The target is a core-binding (CB) domain-containing protein from Oxalobacteraceae.

Target sequence: MASFRKHKSGWRVEIFVQGTRESGVFSTKAEASSWAAERESQLRRSDASGIVLEKTCPQAFERYRDEVSVHKKGARWETIRLAAIASHLVAGKKLGEYLIAEVTPDILGQWRDMRLKTVLGSTVNRDLNLISHVFTTARREWKWAAKSPTADVRRPKDPPPRDRLISQEEIDRICLALGYDGQFTPDVA

Starting minibinder: HMTREEKEELKEKLLKEIKEFFREELREKLAKAKSKEEREAVLEEVALDYLFVMEDFEKWVKRMMQ

Predicted complex (target, then binder):
Amino acid sequence: MASFRKHKSGWRVEIFVQGTRESGVFSTKAEASSWAAERESQLRRSDASGIVLEKTCPQAFERYRDEVSVHKKGARWETIRLAAIASHLVAGKKLGEYLIAEVTPDILGQWRDMRLKTVLGSTVNRDLNLISHVFTTARREWKWAAKSPTADVRRPKDPPPRDRLISQEEIDRICLALGYDGQFTPDVA
Amino acid sequence: HMTREEKEELKEKLLKEIKEFFREELREKLAKAKSKEEREAVLEEVALDYLFVMEDFEKWVKRMMQ
Repeated sequence: MASFRKHKSGWRVEIFVQGTRESGVFSTKAEASSWAAERESQLRRSDASGIVLEKTCPQAFERYRDEVSVHKKGARWETIRLAAIASHLVAGKKLGEYLIAEVTPDILGQWRDMRLKTVLGSTVNRDLNLISHVFTTARREWKWAAKSPTADVRRPKDPPPRDRLISQEEIDRICLALGYDGQFTPDVA
Repeated sequence: HMTREEKEELKEKLLKEIKEFFREELREKLAKAKSKEEREAVLEEVALDYLFVMEDFEKWVKRMMQ
């Protein structure tokens, strides 16, 4: 049930659905009414915590790209990493086929363990940091998650398995492609 | 809903951004390295990290270009 009050900066609306109270301030009463109707519908579809349970990982990744990554150096790089993470198979399906609510610490732990077979622990930690930022944003800003599952995932420290070690020839080739040839102006320290 | 030309331009821009990001990371880490052994470890760490990112990038390109 929504109530509306004229306030000094616009229109304040308060809703109460299944024991949950929420409020907002909007420039017009029409905007306040539209928000109230949509928010009440969302709360009835979710549990009493107000979480929208039907959102998927790709929806979160896309919204994070559009609202958060766009303001960072390397925004397109984060987009590529999130798309790659979405393609990873975990427990028989891609992470991009999971609802946000289905991504538990157990699911992320399985993802971590699979990734450690082929990448460094530092790479997995970098990906986990990105995933953590997405889920924290989804929880705090969007109400699309009840909690961030990455807080309960043990972080790796060990190097990757030996069969994924990189040869010196590969190191030299990659560093040259990155502009380091041994005569590239090294920084002074 | 991108054209093929738009997809190729995006691929090239993203590849350039990936390389520049890792070039800067390499420079920063080399500046902090205090011994030959630390420099060699930095080169290995950055090269391996770049390799795995490029594997994911190439998978993404294949999906996008299809």

All structures and outcomes here are computed by a structural model, so they are plausible predictions that no measurement has verified.

Introduced into the starting binder, A47F produces no net change in predicted binding. The parent sequence has no reliably modelled position on the target. The new ring, in the binder's second helix, lies against the target's I174 and C175, a reasonable hydrophobic pairing that brings no clear benefit. A47 stays.

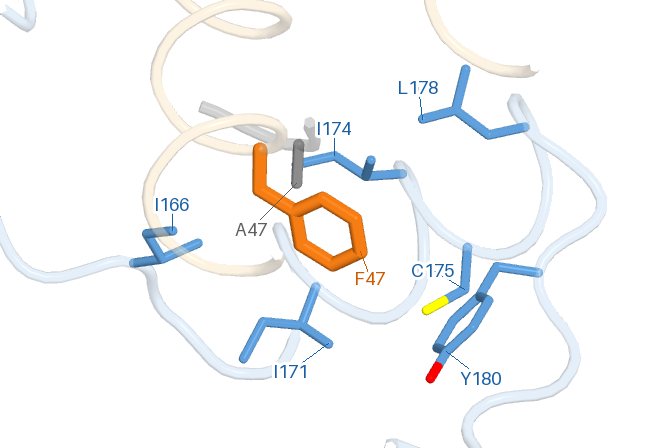
A47F near the target's I174 and C175, with the old side chain gray, the new one orange and target residues blue. In every panel, a dashed line is a polar contact in that particular model; the text goes by what most predictions agree on, which may be fewer bonds.

For the mutant carrying D49G, predicted association is on par with the parent sequence. The swap removes a negative charge from the second helix, but neither version docks convincingly, so there are no contacts to compare. D49 is retained.

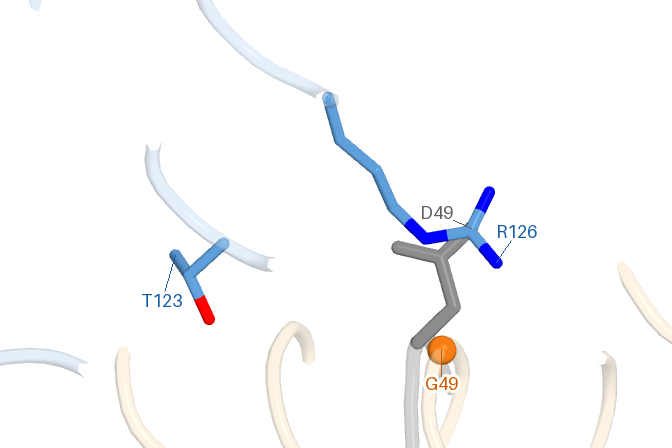
D49G with the target's T123 and R126.

Introducing L51V leaves expected binding about where it was. Valine is a shorter, beta-branched hydrophobic residue, and putting it here in the second helix does nothing to settle the binder's placement. The swap is dropped.

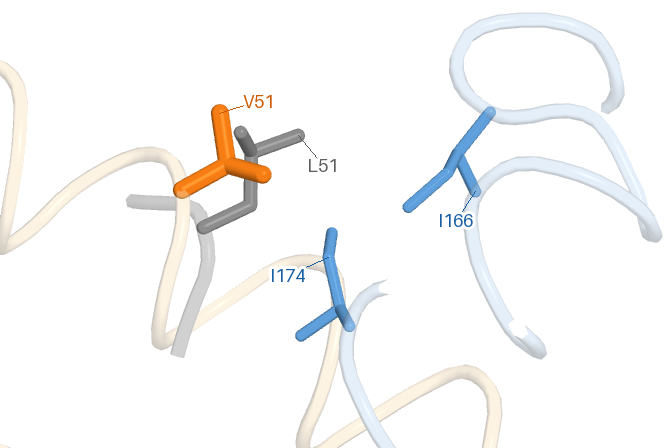
L51V with the target's I166 and I174.

L43Y makes no real difference to predicted binding. It adds an aromatic ring and a hydroxyl earlier in the same helix, but the docking remains too uncertain to assign them partners. The parent sequence stands.

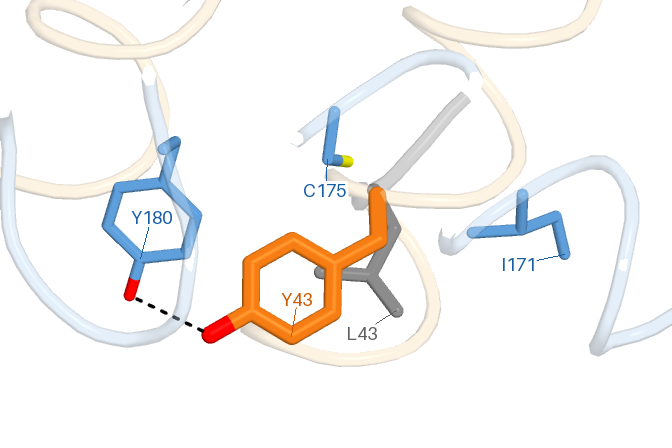
L43Y with the target's I171, C175 and Y180.

With L26A, R27E and E55D together, association is predicted to be disfavored relative to the parent sequence. The first helix loses hydrophobic bulk and has a charge reversed, while an acid in the second gets shorter. Without a dependable complex, contacts cannot explain the loss or single out a swap. None is kept.

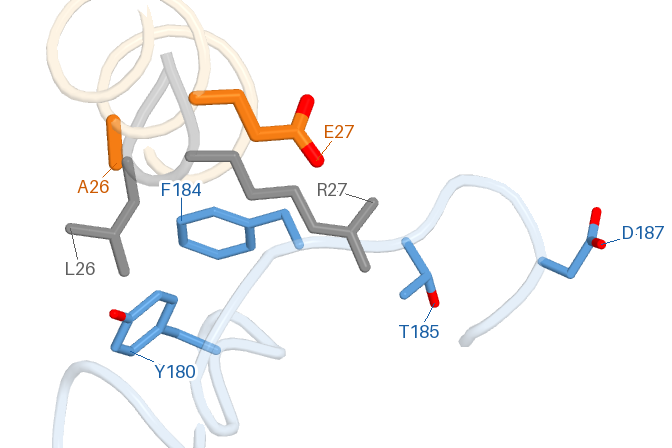
L26A and R27E with the target's Y180, F184, T185 and D187.

Introducing L30I leaves predicted binding essentially unchanged. This only moves a branch point in a side chain of the first helix, and the binder still has no well-defined placement. L30 stays.

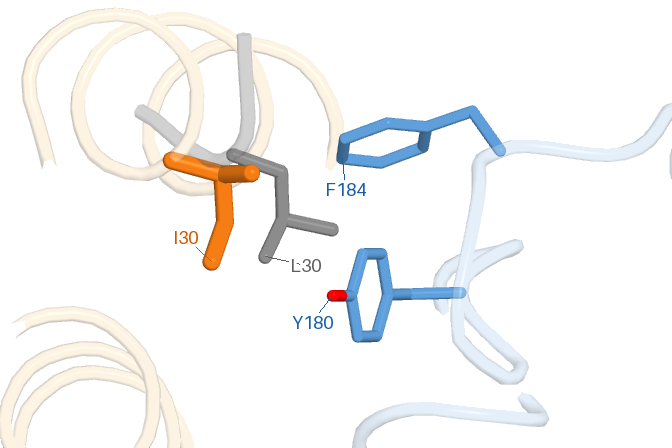
L30I with the target's Y180 and F184.

Put into the parent sequence, V53A produces a large gain in predicted binding. The binder now takes up a defined position, with A53 of its second helix against the target's W77. My inference is that the lone methyl group fits beside the indole ring where the branched valine was too bulky, letting the surrounding surfaces meet. Alanine also favors helix formation more than valine does, which may help. This mutant becomes the parent sequence.

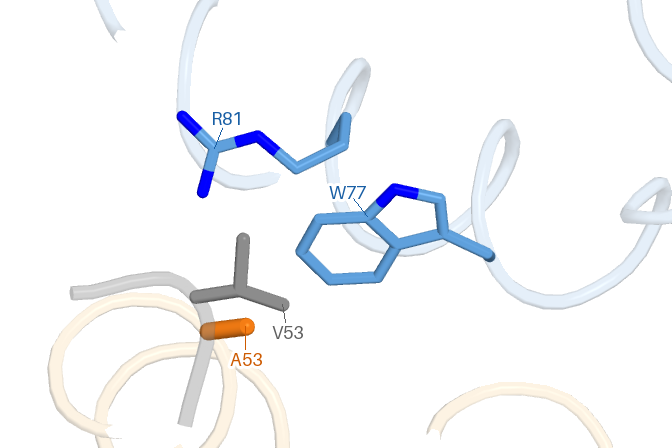
V53A with the target's W77 and R81.

For the binder carrying V46L, modelled association is weaker than for the parent sequence. Both side chains only graze the target's L178 from the second helix, so the extra carbon buys no packing. The contacts don't account for the loss, and V46 is retained.

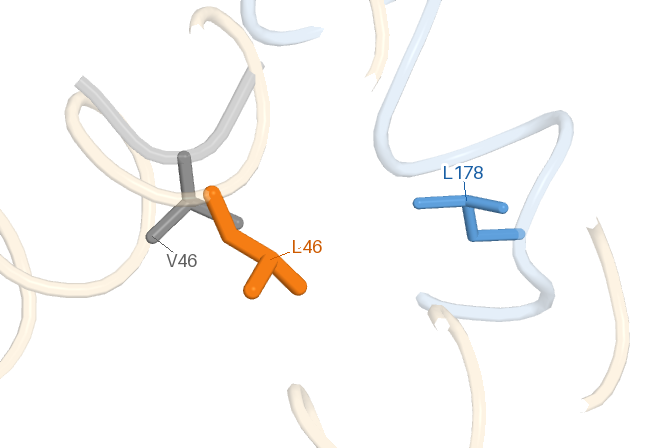
V46L with the target's L178.

Introducing L14V and D49E together raises predicted binding. In the first helix, V14 rests on the target's R76 and I80 just as leucine did. In the second, E49 preserves the aspartate's salt bridge to the target's R126 and hydrogen bond to S122, but gives up the one to T123. The longer acid may reach its partners more comfortably, or the smaller valine may fit better, though the contacts show no obvious gain and neither swap is isolated. Both are carried forward.

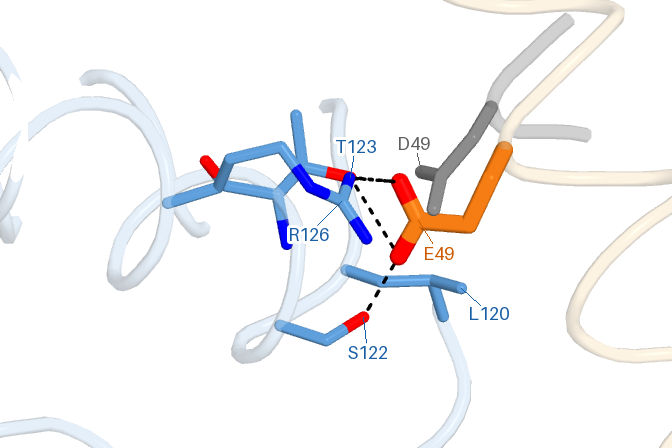
D49E with the target's S122, T123 and R126.

Added to that parent sequence, F52D produces a gain in predicted binding. The phenylalanine, in the second helix, lay against the target's V119, L120 and R164. Aspartate still touches V119, and it also packs against and hydrogen-bonds to T123, hydrogen-bonds to the L120 backbone and forms a salt bridge with R164. The binder's L51 loses its contact with the target's I166.

Despite its hydrophobic side chains, this target loop offers polar groups that a phenyl ring cannot hydrogen-bond to in the same way. Satisfying them probably outweighs the lost packing. D52 joins the parent sequence.

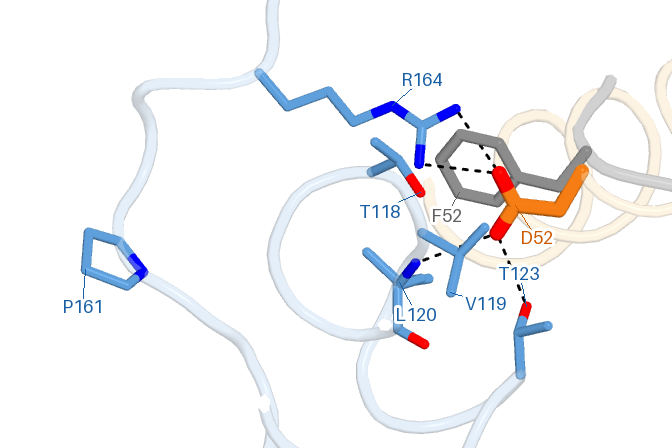
F52D with the target's V119, L120, T123 and R164.

For the mutant carrying L43K, predicted association is favored over the parent sequence. Leucine sat against the target's C175 and Y180. Lysine keeps both contacts, adds I171 and makes a salt bridge with D172. It seems to do two jobs, with its carbon chain covering the hydrophobic patch and its amine reaching the acid at the edge. Tyrosine could not supply that charge, although it was tried before the binder had a settled position. K43 is kept.

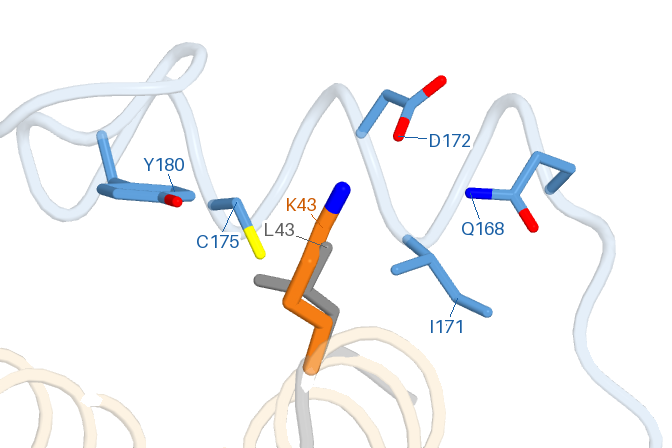
L43K with the target's I171, D172, C175 and Y180.

Introducing V14D and R23W sharply lowers expected binding. In the parent sequence, R23 of the first helix hydrogen-bonds to the target backbone at L178, G179 and T185 and to the T185 side chain. It also packs on L178 and F184 and pairs with D187. Tryptophan lies against L178, G179 and Y180 but makes none of those polar links.

D14 stays against the target's R76 and I80 and gains a salt bridge to R76, while the binder's K13 and E17 lose contacts with R76 and G74, respectively. Elsewhere, binder E40 and F57 pick up the target's Q168 and I80. Either the loss of arginine or a charge beside hydrophobic I80 could be responsible. Both swaps are discarded.

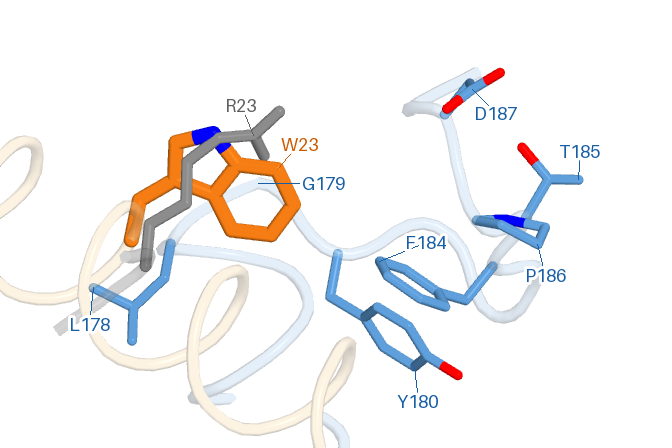
R23W with the target's L178, G179, Y180, F184, T185 and D187.

Introduced together, R23I, E40L and A53G produce a large loss in predicted binding. I23 touches the target's L178, G179, Y180 and F184, but again the hydrogen bonds and salt bridge go. Position 40, in the second helix, remains peripheral, with leucine just brushing the target's R164 and Q168. G53 hardly reaches W77, and the binder's K13, V14 and E17 each lose a contact nearby. New links from binder E44 to the target's R164 and L165 do not compensate.

Glycine may leave a gap and loosen the helix, which would make alanine the best size of the three tried at 53, but the other swaps confound that reading. The parent sequence is unchanged.

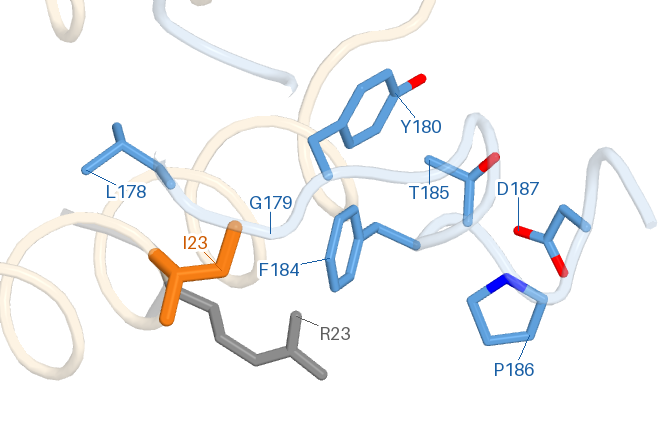
R23I with the target's L178, G179, Y180 and F184.

With K19R, E25Q and Y50R, modelled association is strongly disfavored relative to the parent sequence, and the binder no longer docks reliably. Previously, K19 in the first helix lay on the target's L178, E25 only skimmed R126, and Y50 in the second helix covered I174 and L178. Replacing that aromatic ring with a charged group on a hydrophobic patch is a plausible cause, though no mutant tests it alone. All three swaps are dropped.

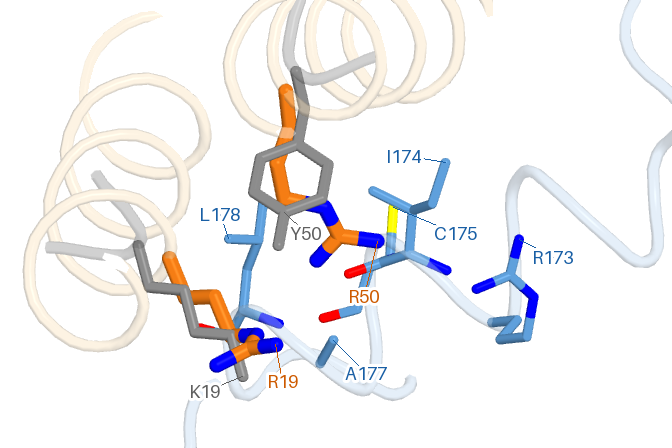
Y50R and K19R, laid onto the earlier design's pose, with the target's I174, C175, A177 and L178.

Introducing R23M, L26F and E49K greatly lowers predicted binding, and again no dependable complex remains. Methionine cannot reproduce R23's polar links, and phenylalanine may crowd the spot where L26 meets the target's Y180 and F184. E49K puts a positive charge where an acid paired with the target's R126 and hydrogen-bonded to S122, so repulsion is possible. The blame cannot be divided among them, and none is carried forward.

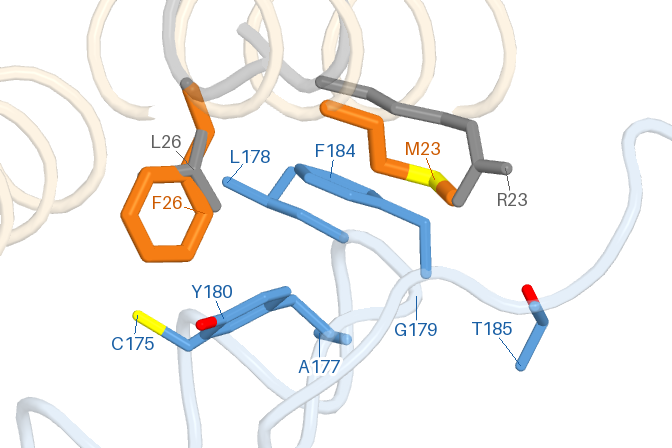
R23M and L26F, laid onto the earlier design's pose, with the target's L178, G179, Y180, F184 and T185.

Combined in the parent sequence, E5A, F21E and E55K produce a gain in predicted binding. Position 5, early in the first helix, has no lasting target contact either way. Farther along, F21 lay against the target's R126, and glutamate keeps that contact while adding a salt bridge. K55 hydrogen-bonds to the target's T118 backbone, whereas E55 had no regular partner. Both new polar links are reasonable explanations, though their contributions aren't separated. All three swaps are kept.

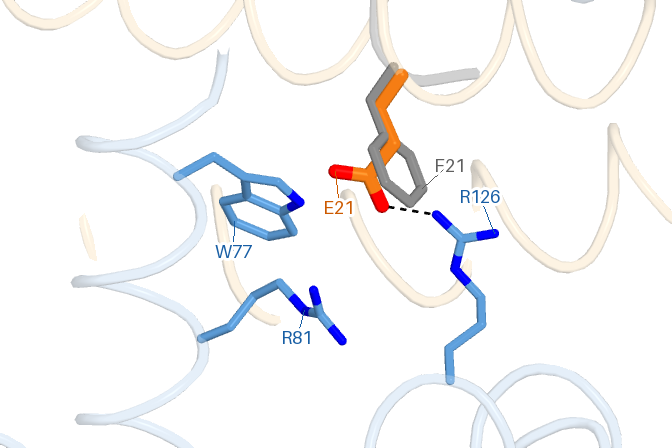
F21E with the target's W77, R81 and R126.

For the mutant carrying R23K and L48I, predicted association is on par with the parent sequence. K23 only packs on the target's L178, losing arginine's hydrogen bonds and D187 salt bridge. In the second helix, I48 keeps leucine's contacts with the target's L120 and I166 and adds L165. Binder L26 and E45 gain contacts with C175 and S122, while binder K43 and E44 lose theirs with I171 and I166.

So R23's polar network is not indispensable in this combination. The retained positive charge may be enough, or the other gains may offset the loss. Neither swap is adopted.

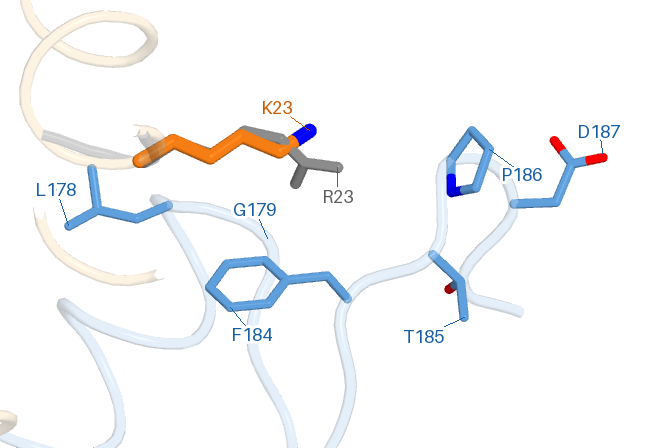
R23K with the target's L178, G179, F184, T185 and D187.

The best design overall carries E5A, L14V, F21E, L43K, D49E, F52D, V53A and E55K. It has a confidently modelled interface and is predicted to bind far better than the starting binder.

Final sequence: HMTRAEKEELKEKVLKEIKEEFREELREKLAKAKSKEEREAVKEEVALEYLDAMKDFEKWVKRMMQ

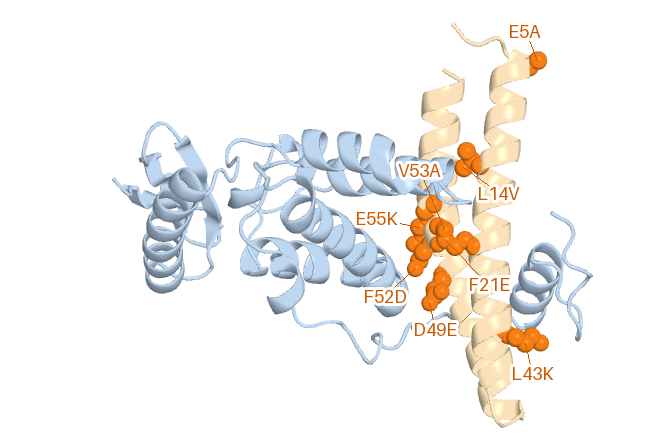
The final complex, with the target pale blue, the binder pale orange and the side chains that differ from the start as orange spheres.

For this target, the predictions favor a small side chain against W77. Alanine at binder position 53 gives the largest gain from a single swap, with binder V14, I18 and W60 adding packing around the target's W77 and I80. The target's I174 and L178 are covered by binder F22, A47, Y50 and L51, and its Y180 and F184 by binder L26 and L30. Keeping these hydrophobic looks prudent, but extra bulk at 46 or 47 brings no predicted benefit.

The predictions also favor matched polar partners. Binder E21, E25 and E49 all pair with the target's R126, and E17 pairs with R76. Aspartate at 52 suits the target's L120 backbone and T123, although its R164 salt bridge is absent from the final model, and lysine at 55 reaches the T118 backbone. The target's acids are met by long basic side chains, with binder K43 at D172 and binder R23 and R27 at D187.

The predictions argue against valine at 53, phenylalanine at 52 and leucine at 46. More tentatively, since these swaps only appear in combinations, avoid glycine at 53, a hydrophobic residue at 23, a positive charge at 49, and charged residues at 14 or 50.